A phenylalanine stands out from the tail of the target, a MoaD/ThiS family protein from Actinomycetota. The binder is a 65-residue helical miniprotein that lies against this tail and the neighbouring strands and loops.

Target sequence: MSSALPIGTQIEGVQVRFWAGAKSAAGRSEMVVAPGSAREILAQLRGELGESFYSIAANSSLLLDGGALHDLDRPLFPGSTLEILPPFAGG

Starting binder: PSEQQIHERISQIMLERFPDADKFSDEELKRYFREIFRERGHDNVSDEIIEMQVRLFVAMLKERQ

Folding the sequences together gives this model.
């Protein structure tokens, strides 16, 4: 029972993609989490991935399906993609 | 200037230099952003940082619509 396609977890959850320092801190490039607001999702990831990850994520830009996400309390629905993009550390 | 201000400044330079940059392909955006970073003293910017710049730029364009 192998599949050439991603499993259906994107339909049931929010896909989180990590960039740069957030990817290094998370130890992976992506994961799927239960639906909720970005604030709730970040709190869950704080518990799962630790404080050093959260420090980076809390200072990151957030994209929802490729658009800027400014309201952390906006509900994110199943099938959404949340991207975490830390600021550029190059002066 | 904050790190977020750096990305915003680079995006503003792109639009100033190329007012029709909303029509560029991803590969064109990456090429021009790498050039802009280099001109501003950031010669060794990784491919991932360039991709992040492109995604932030595209998100900014969507907000302007």
């Amino acid at each position: 029972m192998s599949s050439a396609l991603p499993i259906g977890t994107q339909i049931e959850g929010v896909q989180v993609r990590f960039w740069a320092g957030a990817k290094s801190a998370a130890g992976r490039s992506e994961m799927v989490v239960a639906p909720g607001s970005a604030r709730e999702i970040l709190a869950q990831l704080r518990g799962e991935l630790g404080e050093s990850f959260y420090s980076i994520a809390a200072n990151s830009s957030l994209l929802l399906d490729g658009g800027a996400l400014h309201d952390l309390d906006r509900p994110l629905f199943p099938g959404s993609t949340l991207e975490i993009l830390p600021p550029f550390a190059g002066g | 200037p904050s790190e977020q201000q750096i990305h915003e400044r680079i995006s503003q330079i792109m639009l100033e230099r190329f007012p029709d940059a909303d029509k560029f392909s991803d590969e064109e955006l990456k090429r021009y952003f790498r050039e802009i970073f280099r001109e501003r003293g950031h010669d060794n910017v990784s491919d991932e940082i360039i991709e992040m710049q492109v995604r932030l730029f595209v998100a900014m364009l969507k907000e302007r619509q």

Every structure and binding effect here is computed, not measured. Each step mutates the parent, meaning the best binder so far. Mutations come in pairs, so their individual effects are uncertain.

## Step 1: E3M and A59T

The binder's Glu3 rests on the target's Pro87, Phe88 and Ala89, and its Ala59 on Gly67. Does E3M with A59T enhance predicted affinity over the parent?

No, it is greatly diminished, and the model finds no reliable binding arrangement. Branched threonine may crowd the target's loop, though Met3 could share the blame.

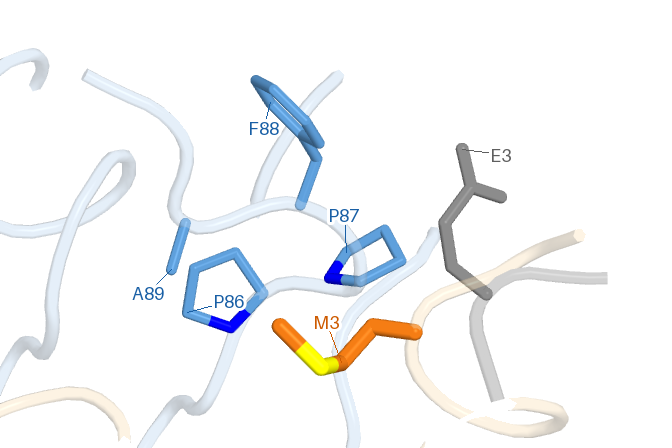
E3M beside target Pro86 to Ala89, with the old side chain gray, the new one orange and the target blue. Here and below, any dashes link polar atoms that lie close in one sampled model; the text follows the consensus of the predictions, so the two can differ.

## Step 2: F37G and K62E

The binder's Phe37 lies against the target's Phe88, while Lys62 grazes Asp65, Gly66 and Gly67. Is F37G with K62E a predicted upgrade?

No, it is a downgrade. Gly37 loses the contact, and binder Glu3 and His7 also lose interactions with Phe88. Glu62 just brushes the two glycines. Removing an aromatic ring probably loosens the pocket around Phe88.

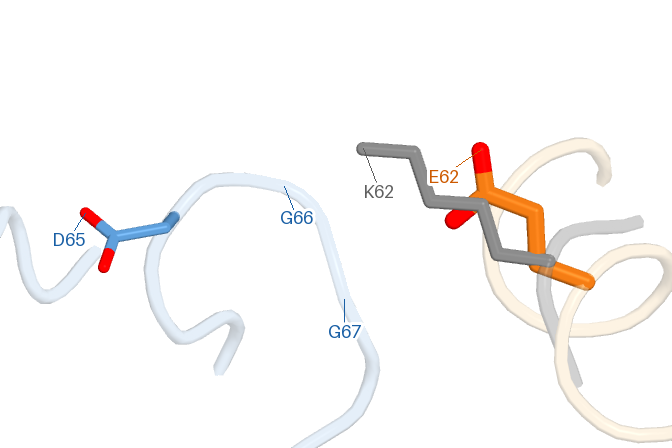
K62E beside target Asp65, Gly66 and Gly67.

## Step 3: I49V and L56T

The binder's Ile49 meets the target's Phe88, and Leu56 meets Leu85. Is it true that I49V with L56T would impair recognition?

True, predicted recognition suffers. Val49 still reaches Phe88, but Thr56 hardly meets Leu85. Both side chains shrink, probably leaving this hydrophobic patch less well covered.

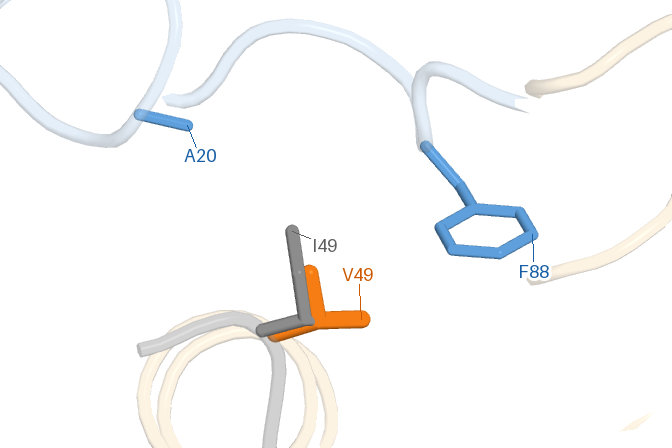
I49V beside target Ala20 and Phe88.

## Step 4: H7T and R55K

The binder's His7 touches the target's Phe88 and hydrogen-bonds to its backbone. Arg55 lies on Trp19 and forms a salt bridge with Glu83. Do H7T and R55K enhance predicted affinity?

Yes, and this variant becomes the parent. Lys55 keeps both partners, although it sits near the target's like-charged Arg17, and Thr7 only grazes Phe88. These contacts do not explain the gain.

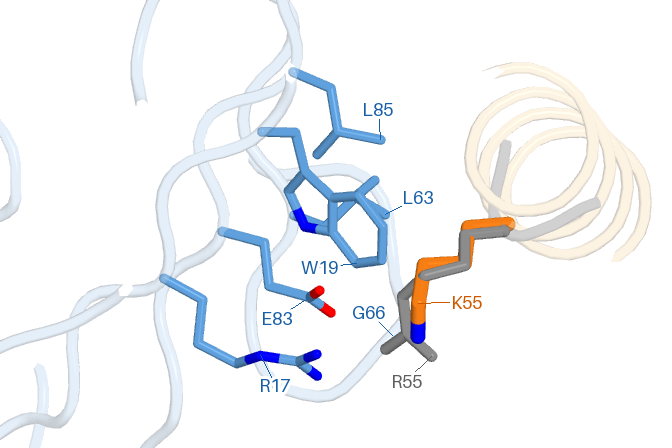
R55K beside target Arg17, Trp19 and Glu83.

## Step 5: E3S and E48L

The binder's Glu3 lies along the target's tail. Glu48 touches Trp19 and Ala20, hydrogen-bonds to the Ala20 backbone and pairs with Lys23. Is E3S with E48L an upgrade for modelled binding?

No, it is a large downgrade. Ser3 trades Ala89 for a hydrogen bond to the Phe88 backbone, and binder Val45 leaves Phe88. Leu48 keeps the packing but can make neither polar interaction, a likely cost.

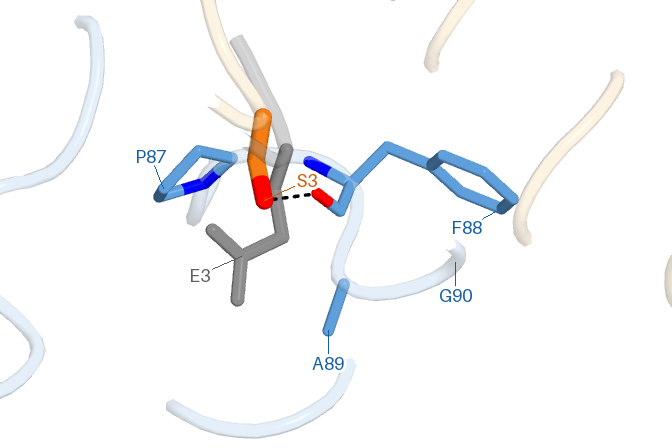
E3S beside target Pro87, Phe88 and Ala89.

## Step 6: E48D and M52R

Near Glu48 and its salt bridge, the binder's Met52 nestles among the target's Trp19, Ala20, Leu85 and Pro86. Would E48D with M52R impair recognition?

Yes, predicted recognition is badly impaired, with no dependable placement of the binder. Arginine would bring charge into a nonpolar hollow, and aspartate may be too short to replace glutamate.

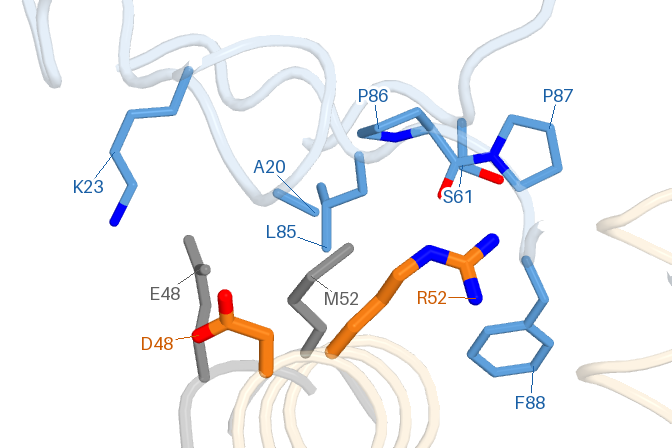
M52R and E48D beside target Ala20, Lys23, Leu85 and Pro86.

## Step 7: E3P and K62R

The binder's Glu3 covers the target's Pro87 to Ala89, while Lys62 skims Asp65 to Gly67. Do E3P and K62R enhance predicted affinity?

Yes, and both pass into the new parent. Pro3 rests on Pro87 and Ala89, and Arg62 hydrogen-bonds to the backbone of Asp65 and Gly66. Proline may steady the start of the first helix, while arginine offers several donors to exposed carbonyls.

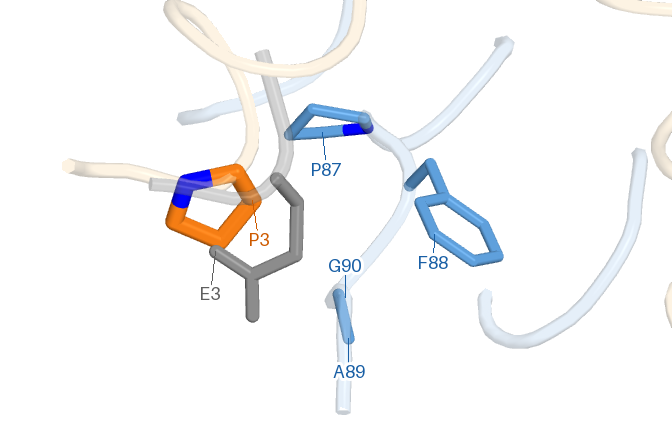
E3P beside target Pro87, Phe88 and Ala89.

## Step 8: E48V and A59V

The binder's Glu48 bonds to the target's Ala20 and Lys23, and Ala59 now touches both Gly67 and Ala68. Is E48V with A59V a predicted upgrade?

No, it is a steep downgrade, leaving the complex poorly defined. Valine cannot supply glutamate's polar bonds, and at position 59 it may be too bulky.

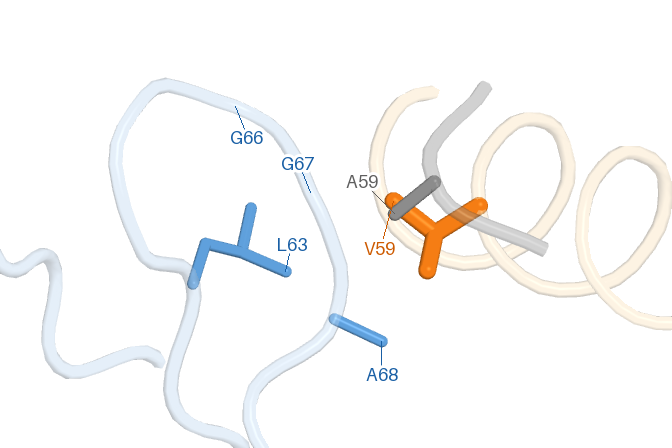
A59V beside target Leu63, Gly67 and Ala68.

## Step 9: P3L and K55V

The binder's Pro3 touches the target's Pro87 and Ala89, while Lys55 lies on Trp19 and pairs with Glu83. Should P3L with K55V be expected to impair recognition?

Yes, severely. Leu3 adds Phe88 and Val55 touches Trp19 and Leu85, but the salt bridge disappears. Binder Val45 also loses Phe88, and Met52 loses Ala20. The added nonpolar contacts apparently cannot offset these losses.

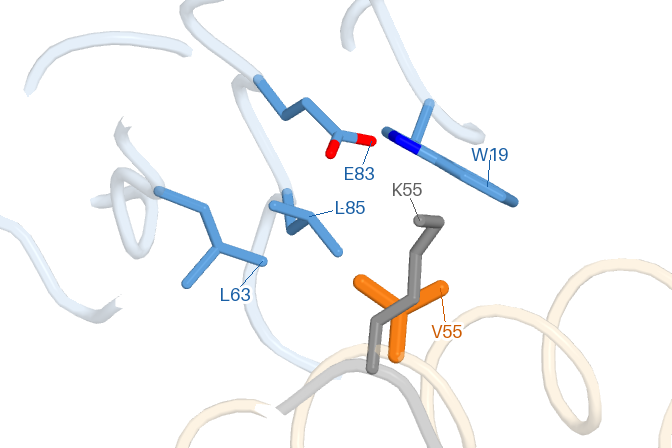
K55V beside target Trp19, Glu83 and Leu85.

## Step 10: F37K and A59I

The binder's Phe37 adjoins the target's Phe88, and Ala59 sits against Gly67 and Ala68. Do F37K and A59I enhance predicted affinity?

No, it falls sharply, and no trustworthy arrangement emerges. Lysine puts charge where a ring was, and isoleucine is the third branched residue at position 59 to accompany such a collapse.

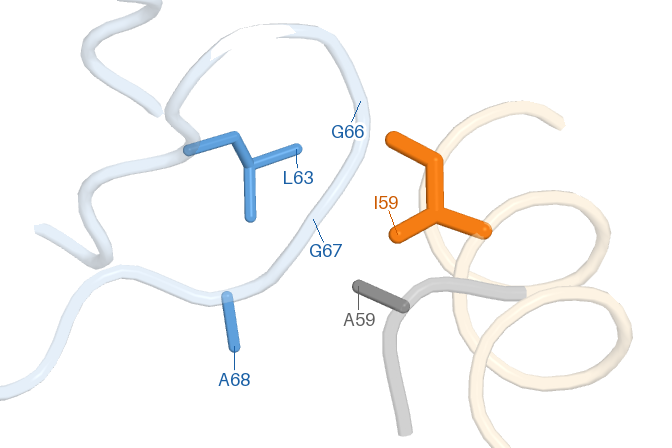
A59I beside target Leu63, Gly67 and Ala68.

## Step 11: I6V and R62K

The binder's Ile6 only grazes the target's Phe88, while Arg62 bonds to the backbone of Asp65 and Gly66. Is I6V with R62K a predicted upgrade?

No, it is a sideways move, and the parent stays. Val6 brushes Phe88 and Gly91, and Lys62 loses the hydrogen bonds. Those bonds therefore seem dispensable, which cautions against crediting them for step 7.

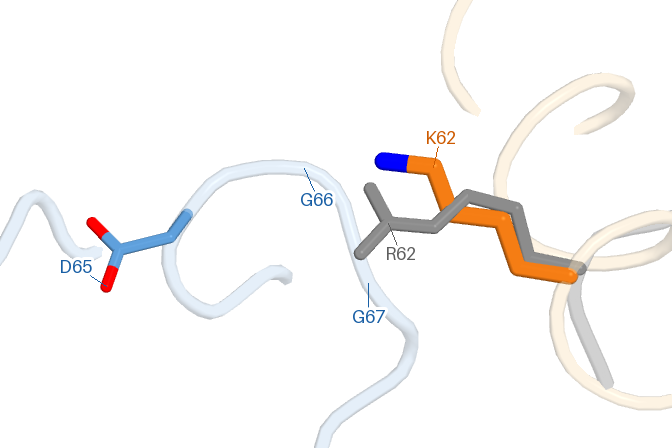
R62K beside target Asp65, Gly66 and Gly67.

## Step 12: I6V and E51R

The binder's Ile6 lies at the fringe of the target's Phe88, and Glu51 rests on Trp19. Would I6V with E51R impair recognition?

No, predicted recognition holds steady, and neither mutation is kept. Val6 touches Gly91 and Arg51 still rests on Trp19, suggesting that a long side chain of either charge can serve there.

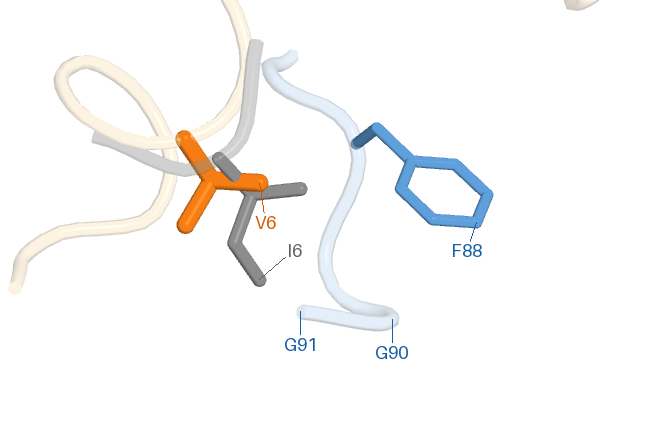
I6V beside target Phe88, Gly90 and Gly91.

## Step 13: L56I and E63S

The binder's Leu56 touches the target's Leu85, while Glu63 meets Ala68 and hydrogen-bonds to His70. Do L56I and E63S enhance predicted affinity?

No, it is diminished. Ile56 keeps Leu85 and adds Ser61, but Ser63 makes no lasting contact. Serine is probably too short to reach His70, though branching at position 56 may also hurt.

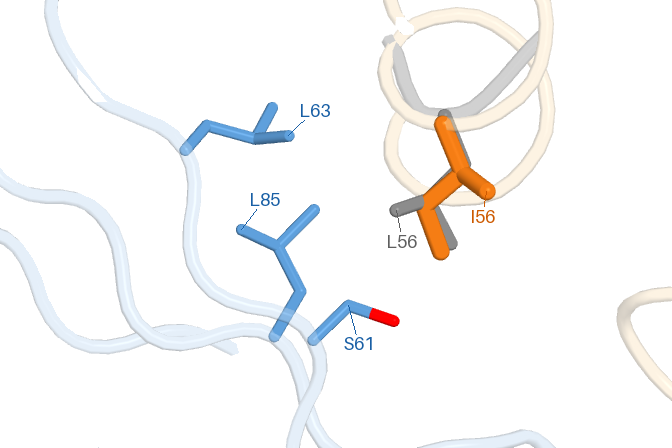
L56I beside target Ser61, Leu63 and Leu85.

## Step 14: T7F and A59G

In this parent, Thr7 hydrogen-bonds to the backbone of the target's Phe88, and Ala59 touches Gly67 and Ala68. Is T7F with A59G a predicted upgrade?

No, it is a major downgrade. Phe7 lies on Pro87 and Phe88 without the hydrogen bond. Gly59 bonds to Ala68 backbone to backbone, but binder Arg62 loses its bond to Gly66. Glycine may weaken the helix or let it shift.

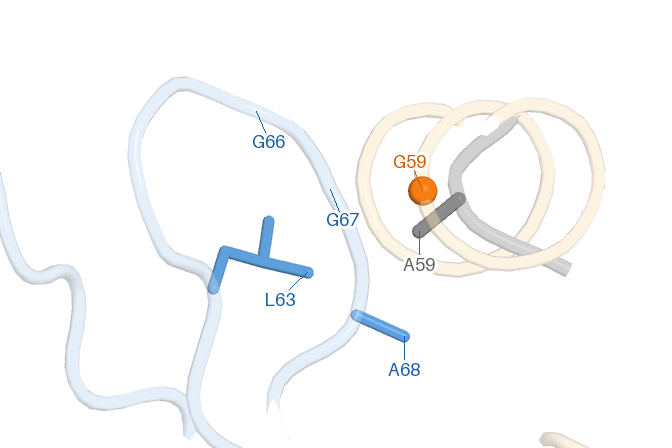
A59G beside target Gly66, Gly67 and Ala68.

## Step 15: H42Y and F57I

The binder's His42, in a loop, touches the target's Phe88 and Gly90, while Phe57 has no regular target partner. Would H42Y with F57I impair recognition?

No, predicted recognition improves, giving a new parent. Tyr42 keeps the same partners, and Ile57 stays off the interface. The larger ring may cover the tail better, or Ile57 may help the binder's own packing.

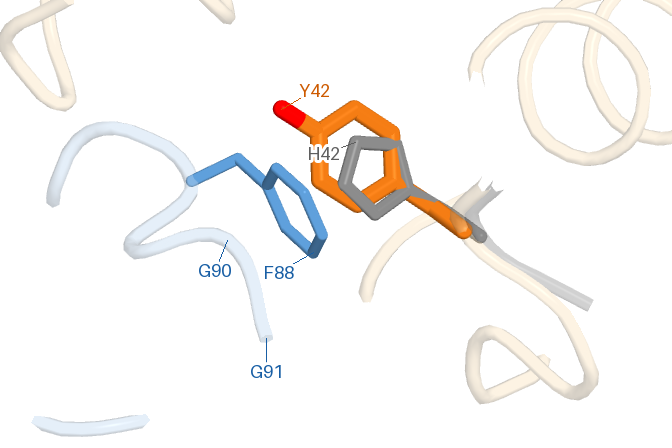
H42Y beside target Phe88, Gly90 and Gly91.

## Step 16: S11L and E27D

Neither Ser11 nor Glu27 of the binder makes sustained contact with the target. Do S11L and E27D enhance predicted affinity?

No, it drops greatly. The new residues are also off the interface, so contacts offer no explanation, though the binder's fold may be disturbed.

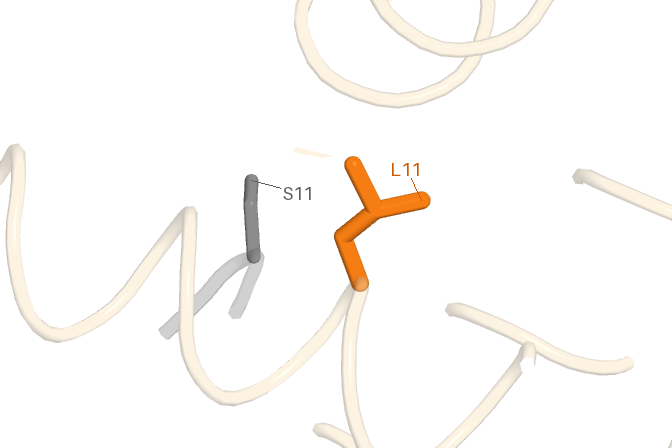
S11L, with no target residue close enough to draw.

## Step 17: R9I and R40H

The binder's Arg9 and Arg40 also lack regular target partners. Is R9I with R40H a predicted upgrade?

No, it is a downgrade. Neither replacement engages the target, so any effect is presumably indirect.

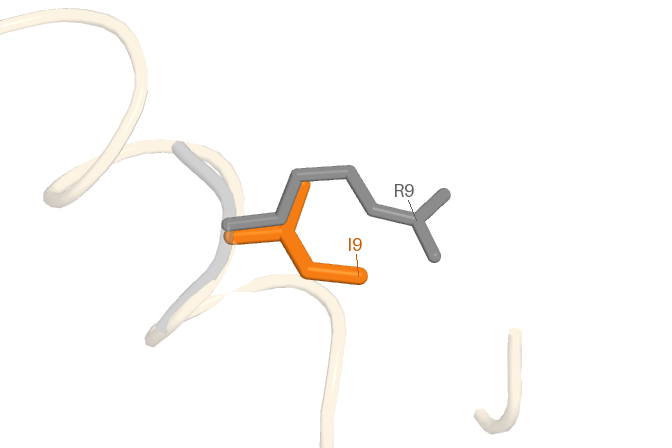
R9I, with no target residue near enough to show.

## The resulting binder

The best design comes from step 15 and carries E3P, H7T, H42Y, R55K, F57I and K62R. It is predicted to bind far better than the start, with a confidently modelled interface.

Final binder: PSPQQITERISQIMLERFPDADKFSDEELKRYFREIFRERGYDNVSDEIIEMQVKLIVAMLRERQ

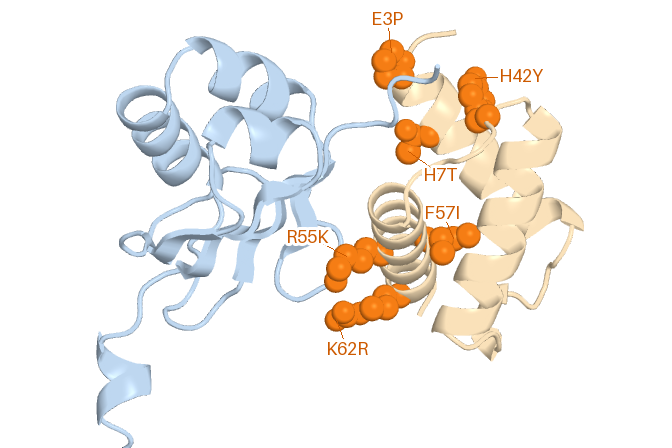
The final complex, with the target pale blue, the binder pale orange and the changed side chains as orange spheres.

## What this target wants

The predictions favor a nonpolar pocket around the target's Phe88, built from binder Phe37, Tyr42, Val45 and Ile49. Pro3 lies along the tail, and Thr7 offers a hydrogen bond to its backbone.

On the binder's third helix, they favor hydrophobic Met52 and Leu56 over the target's Leu85 patch, and small Ala59 against Gly67 and Ala68. Around these belong long polar side chains: Glu48 for the target's Lys23 and Ala20 backbone, Lys55 for Glu83, and Glu63 for His70. Binder positions 6 and 51 tolerate the changes tried, and position 62 accepts lysine or arginine.

With the caveat that every mutation was paired, the predictions argue against charge at binder positions 37 and 52, branching or glycine at 59, and giving up the salt bridges at 48 and 55. Even positions away from the interface cannot be assumed free to change.